# Fitting an antibody to the strands and helices of a GIY-YIG protein

The site on this GIY-YIG domain-containing protein from Bacteroidota poses a mixed chemical problem. Exposed strand backbone lies beside a run of glutamates, while nearby helices present both arginines and nonpolar side chains. One antibody Fv must accommodate them all. The structures here are computed, and each effect on binding is a model's estimate rather than a measurement.

Target sequence: MTYHVYVLHSEKFDKIYVGMTSDLERRVFAHNNLPKGWTKSFRPWKLIFSETFEEKAEALRREKALKSHQGRDFIRNHILHR

Starting antibody: VH: QVQLQESGPGLVKPSETLSLTCTVSGFPIDWNTLHWVRQAPGKGLEWLGVIRYDGRTRYNTPFTSRLTISVDTSKNQFSLKLSSVTAADTAVYYCARAFMSAFDHWGQGTLVTVSS VL: EIVLTQSPDFQSVTPKEKVTITCRASQSVGSLLHWYQQKPDQSPKLLIKHVSESVSGIPSRFSGSGSGTDFTLTINSLEAEDAATYYCQQSYSLPFTFGQGTKLEIK

Backbone model:
Amino acid sequence: MTYHVYVLHSEKFDKIYVGMTSDLERRVFAHNNLPKGWTKSFRPWKLIFSETFEEKAEALRREKALKSHQGRDFIRNHILHR
Amino acid sequence: QVQLQESGPGLVKPSETLSLTCTVSGFPIDWNTLHWVRQAPGKGLEWLGVIRYDGRTRYNTPFTSRLTISVDTSKNQFSLKLSSVTAADTAVYYCARAFMSAFDHWGQGTLVTVSS
Amino acid sequence: EIVLTQSPDFQSVTPKEKVTITCRASQSVGSLLHWYQQKPDQSPKLLIKHVSESVSGIPSRFSGSGSGTDFTLTINSLEAEDAATYYCQQSYSLPFTFGQGTKLEIK
Repeated sequence: MTYHVYVLHSEKFDKIYVGMTSDLERRVFAHNNLPKGWTKSFRPWKLIFSETFEEKAEALRREKALKSHQGRDFIRNHILHR
Repeated sequence: QVQLQESGPGLVKPSETLSLTCTVSGFPIDWNTLHWVRQAPGKGLEWLGVIRYDGRTRYNTPFTSRLTISVDTSKNQFSLKLSSVTAADTAVYYCARAFMSAFDHWGQGTLVTVSS
Repeated sequence: EIVLTQSPDFQSVTPKEKVTITCRASQSVGSLLHWYQQKPDQSPKLLIKHVSESVSGIPSRFSGSGSGTDFTLTINSLEAEDAATYYCQQSYSLPFTFGQGTKLEIK
């Protein structure tokens, strides 16, 4: 019932990943340790942002917003550069 | 610089509405969440609710019928209204920004006393 | 809702000693557990986020550990300025909740 929108940063490659999950700890572990799409090529990943939701639809809306051009600008200018 | 500052009346009569404003700067308010937390004198911290980047709100269960949190983006202000107050609502009220779900910046707090 | 129980409620301590404060959650909060310091008449100040992540401007003598339901804040070599009340807070689920607080005083 709890959903988490999260942002990972690969400092080594300066890459950003935005995701949504019901199990934040396992998902971050998977990105760093298990077969996991393109993100395995840019390890290690650090969790730099998370936000907790009770409703999946709200979490998905937030994930979509953070994946946009404006969302990536927010991440780089206000999360990474704080 | 991220800054938050609460303002509003320090004294409210029982049964009336407590109304506070949080003025913010140093972060884009339409991309962040803001929370209200209170602390009764000599007591611990109690989470009241959140307003999100898109204006949606969520309130702690005891307050769902009495609490309204709102935002005025043109003024960089968030507001709290708590109706039908009693002495139990006497507390220091804080606004706080959540970052990575932790409260990394807090206002200075404002004491609101509910008294006849 | 998730209840956080801190231990001890109060501790009188000698400077330079190691201090340990525990926080137990009524259910798993993963790594979404944070620690705050609050001095009299001041706002809470974030000390540690996500169990063990340091916060800029916080002395290195503060550290955190734990996982799931059991968490610890450690102050290595306590200083007089560390006299304060300490709170844990979970952000795993709404409503967000705080521990009841642990007050440290200097002997």

HC and LC mark the antibody's heavy and light chains, each numbered sequentially. Every step alters the best design so far, called the incumbent, and is compared with it.

## CDR-L3 and CDR-H1

Step 1. What does LC S91R do?

Prediction: The modelled interface deteriorates. LC Ser91, in CDR-L3, hydrogen-bonds through its backbone to target Thr52. Arginine retains that backbone, so its bulk or charge may be the difficulty, but the variant cannot be placed reliably enough to tell.

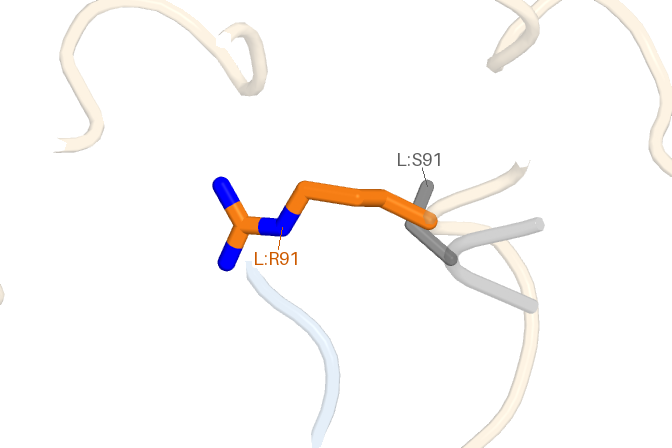
LC S91R, with no target residue near enough to draw; close-ups show old side chains in gray, new ones in orange and target residues in blue. Each close-up shows one of several predicted models, with close polar atoms joined by dashes; the description keeps to bonds found in a majority of the models.

Step 2. How does HC W31N + LC Y92Q fare?

Prediction: With this pair, the modelled interface deteriorates. HC Trp31, in CDR-H1, lies against target Ala65, Leu66, Gln70, Gly71 and Phe74, while LC Tyr92 meets target His4. Both aromatics become smaller amides, plausibly sacrificing packing. No dependable pose emerges, and neither substitution can be blamed alone.

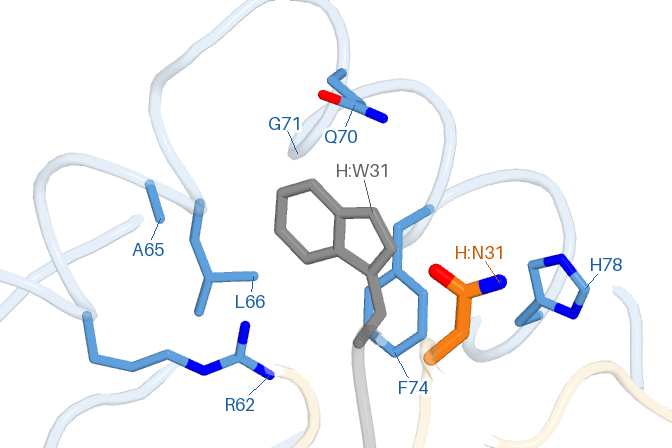
HC W31N, with target residues including Ala65, Leu66 and Phe74.

Step 3. What follows from LC S93G?

Prediction: The modelled interface deteriorates. LC Ser93 rests against target Thr2. Glycine removes the side chain and may loosen the loop, although the variant's placement is too uncertain to confirm this.

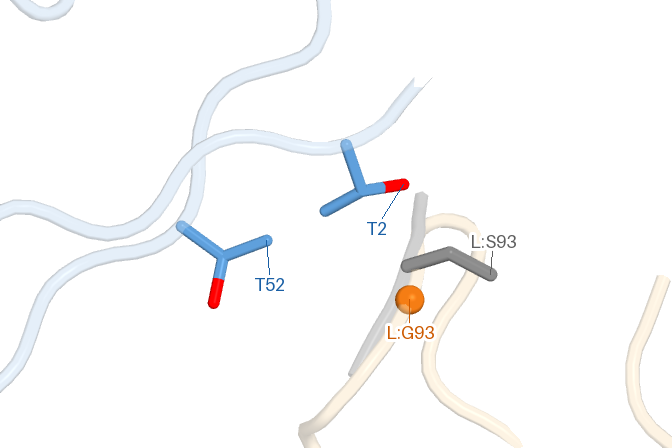
LC S93G beside target Thr2 and Thr52.

Step 4. What happens with LC F96R?

Prediction: The modelled interface deteriorates, leaving the starting design as incumbent. LC Phe96 sets its ring against target Thr52. A flexible, charged arginine is probably a poor replacement there, though its own contacts cannot be assigned with confidence.

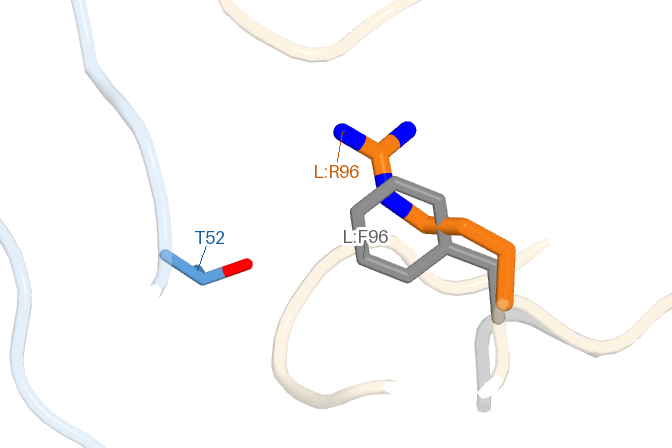
LC F96R beside target Thr52.

Step 5. What is the effect of LC Y92H?

Prediction: The modelled interface improves, and LC His92 joins the incumbent. Tyrosine leaned on target His4, whereas the smaller histidine ring only grazes target Thr2, His4 and Thr52. These faint contacts do not explain the gain.

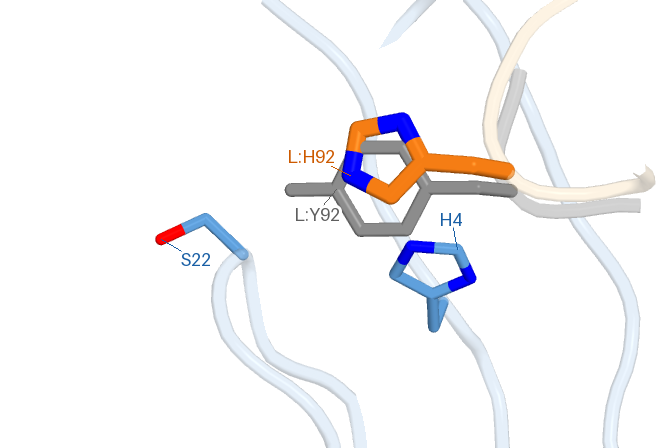
LC Y92H with target His4 and Ser22.

## The heavy-chain loops

Step 6. How does the interface respond to HC R56K?

Prediction: The modelled interface deteriorates. HC Arg56, in CDR-H2, sits near the like charge of target Arg61. Lysine keeps that neighbour but adds packing and a salt bridge with target Glu58. Elsewhere, HC Asn32 and Tyr53 lose their packing against target Phe74 and Ala65, respectively, and HC Arg58 loses its salt bridge to target Glu55. Those losses may outweigh the new ion pair.

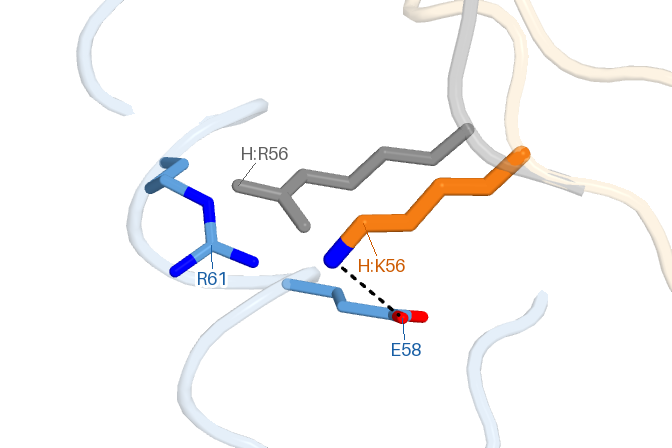
HC R56K with target Glu58 and Arg61.

Step 7. What does HC W31Y do?

Prediction: The modelled interface deteriorates sharply. HC Trp31 spans the helical patch from target Ala65 to Phe74 and hydrogen-bonds through its backbone to target Arg62. Tyrosine yields no trustworthy pose. Aromatic character alone seems insufficient, and the patch may need the breadth of tryptophan's fused rings.

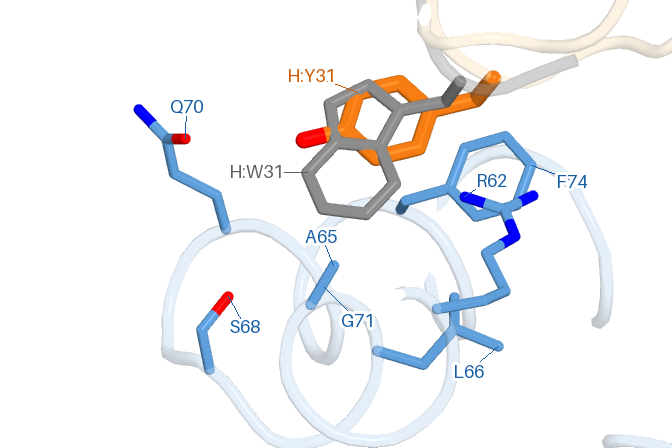
HC W31Y, with target residues including Arg62, Leu66 and Phe74.

Step 8. What comes of HC M100H?

Prediction: Here the modelled interface improves, and the substitution is kept. Like methionine, this CDR-H3 histidine covers target Leu47, Ile48 and Phe49. It also reaches target Ser50, hydrogen-bonding to both backbone and side chain, while HC Phe99 gains contact with target Phe49. Combining packing with polar bonds appears to suit this strand, even though HC Arg52 loses its salt bridge to target Glu51.

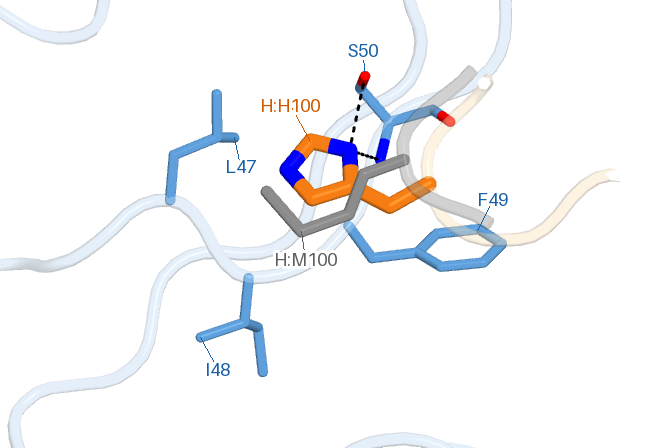
HC M100H with target Leu47, Ile48, Phe49 and Ser50.

## Around target Thr52 and Phe74

Step 9. How does LC F96Q fare?

Prediction: The modelled interface deteriorates. Glutamine gives up the ring's contact with target Thr52 and finds no lasting partner. Hydrogen bonds appear elsewhere, but the losses include the salt bridge from HC Arg58 to target Glu54 and the bond from LC Ser93 to target Thr2. The ring may help seat the surrounding loops.

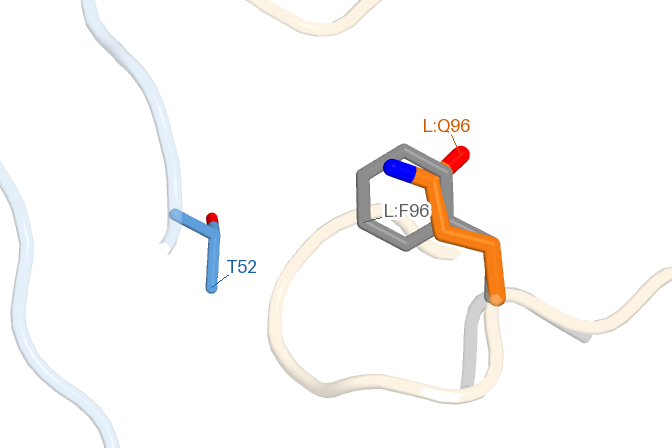
LC F96Q beside target Thr52.

Step 10. What follows from HC P28S?

Prediction: The modelled interface is essentially unchanged, so the incumbent stays. HC Pro28, in CDR-H1, touches target Phe74 and His78, whereas serine makes no consistent contact. The proline may contribute little, or new packing by HC Trp31 against target Arg62 and HC Arg56 against target Glu58 may compensate.

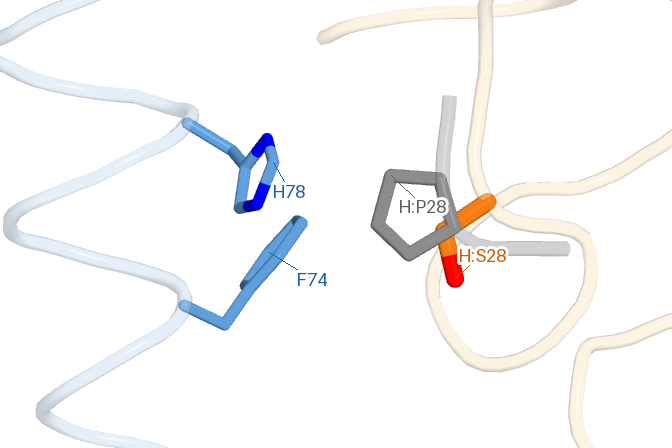
HC P28S with target Phe74 and His78.

Step 11. What happens with HC R52Y?

Prediction: The modelled interface improves, giving a new incumbent. In CDR-H2, tyrosine preserves arginine's hydrogen bond to the target Thr52 backbone and its contact with target Phe53. New hydrogen bonds link HC Thr33 to target Glu51 and HC Tyr53 to the target Arg62 backbone. With arginine's salt bridge already gone, a neutral ring may do the same job while letting its neighbours settle.

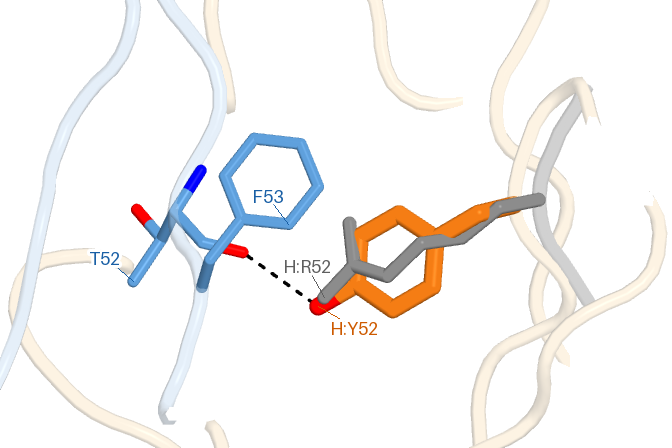
HC R52Y with target Thr52 and Phe53.

Step 12. What is the effect of LC F96N?

Prediction: With asparagine, the modelled interface deteriorates. Contact with target Thr52 lapses, as does a backbone hydrogen bond that LC His92 now makes to target His4 in the incumbent. Arginine, glutamine and asparagine all fall short, suggesting that this position needs nonpolar bulk.

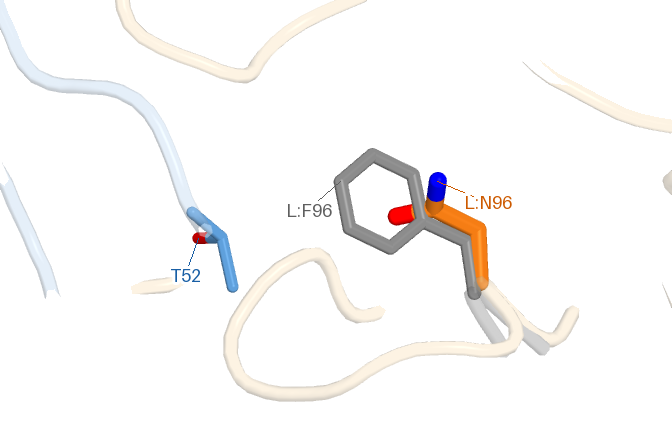
LC F96N beside target Thr52.

## CDR-H3 and CDR-H2

Step 13. What does HC S101I do?

Prediction: The modelled interface holds about level, and serine stays. HC Ser101, in CDR-H3, hydrogen-bonds to the backbone and side chain of target Ser50. Isoleucine exchanges those bonds for packing against target Leu47, Ile48 and Phe49. HC Asn32 and Phe99 gain helical contacts, but HC His100 loses touch with target Leu47 and Ile48, and HC Tyr53 loses its bond to target Arg62. Gains and losses seem to cancel.

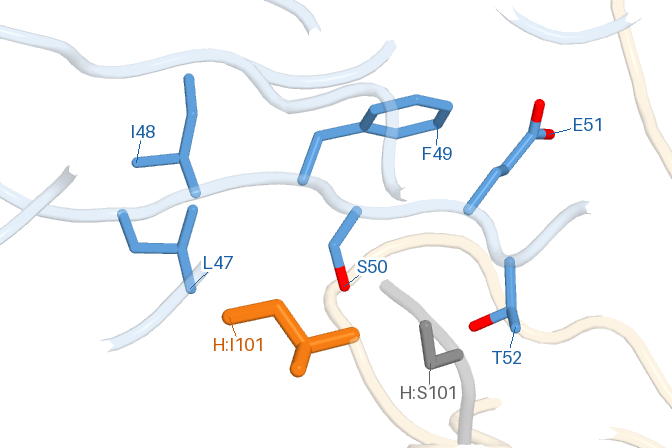
HC S101I with target Leu47 through Thr52.

Step 14. How does HC R56K + HC S101N fare?

Prediction: The modelled interface improves, and both substitutions carry forward. HC Asn101 keeps serine's bonds to target Ser50, adds one to target Thr52 and rests against target Glu51. HC Lys56 stays near target Arg61 without pressing against it as arginine does in the incumbent. LC Leu32 and His92 also gain packing with target His4. Asparagine's longer polar reach is a plausible cause, since R56K alone was unfavorable. That test used an earlier incumbent, however, so the credit belongs to the pair.

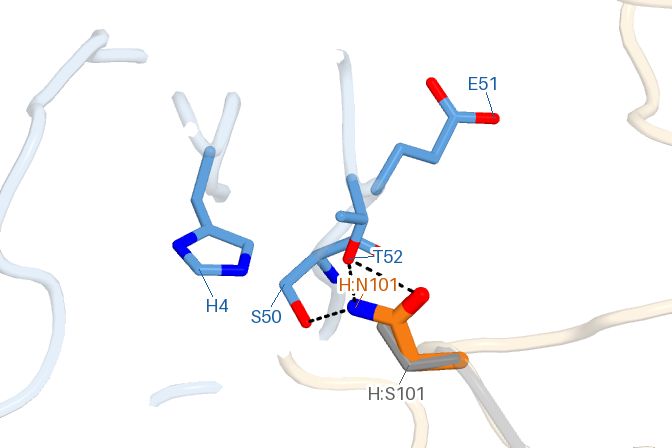
HC S101N with target His4, Ser50, Glu51 and Thr52.

Step 15. What comes of HC H100F?

Prediction: The modelled interface deteriorates, and histidine remains. Phenylalanine still covers target Leu47 through Ser50, but its ring cannot make histidine's hydrogen bonds to Ser50. LC Leu32 and His92 also lose their packing with target His4. Since methionine likewise trails histidine, the polar ring atoms probably matter.

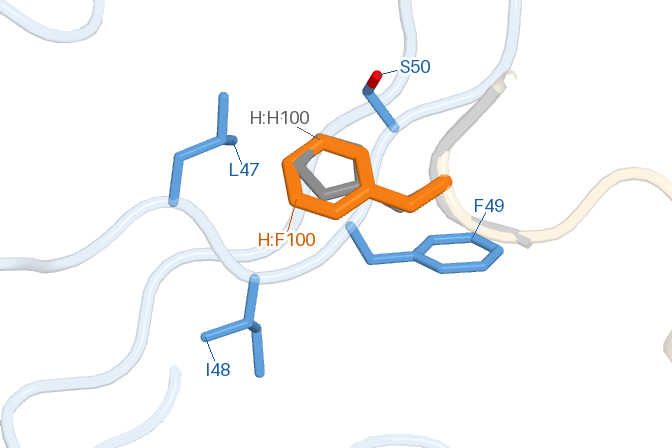
HC H100F with target Leu47, Ile48, Phe49 and Ser50.

## The whole interface

The best design is the incumbent from step 14, carrying HC R52Y + R56K + M100H + S101N and LC Y92H. Its modelled interface improves greatly over the start and is predicted with confidence.

Final antibody: VH: QVQLQESGPGLVKPSETLSLTCTVSGFPIDWNTLHWVRQAPGKGLEWLGVIYYDGKTRYNTPFTSRLTISVDTSKNQFSLKLSSVTAADTAVYYCARAFHNAFDHWGQGTLVTVSS VL: EIVLTQSPDFQSVTPKEKVTITCRASQSVGSLLHWYQQKPDQSPKLLIKHVSESVSGIPSRFSGSGSGTDFTLTINSLEAEDAATYYCQQSHSLPFTFGQGTKLEIK

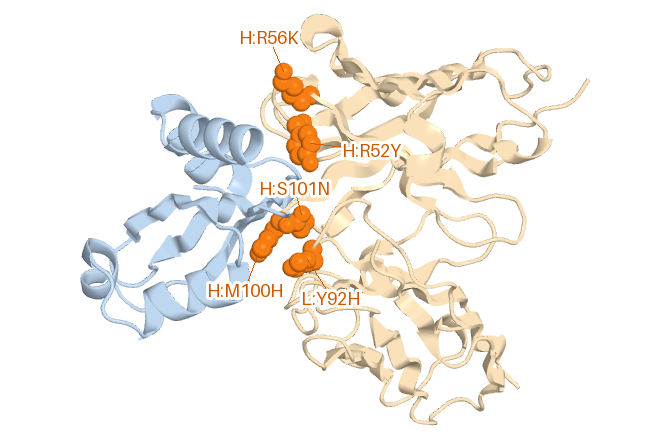
The final complex, with the target pale blue, the antibody pale orange and side chains that differ from the start as orange spheres.

Along the target strand from Leu47 to Phe53, the predictions favor side chains that both pack and hydrogen-bond: HC His100, HC Tyr52 and HC Asn101, the last tested only with HC Lys56. They also favor broad rings in two places, HC Trp31 across the helical patch and LC Phe96 against target Thr52. Histidine is preferred to tyrosine at LC 92. HC Arg58, never varied, supplies a positive charge for target Glu54, Glu55 and Glu58.

The predictions argue against shrinking HC Trp31, making LC Phe96 polar or charged, and removing the hydrogen-bonding groups of HC His100. They also disfavor arginine at LC 91 and glycine at LC 93, while HC 28 tolerates serine. Even a new salt bridge can accompany a poorer modelled interface, so each added contact must be weighed against what neighbouring loops give up.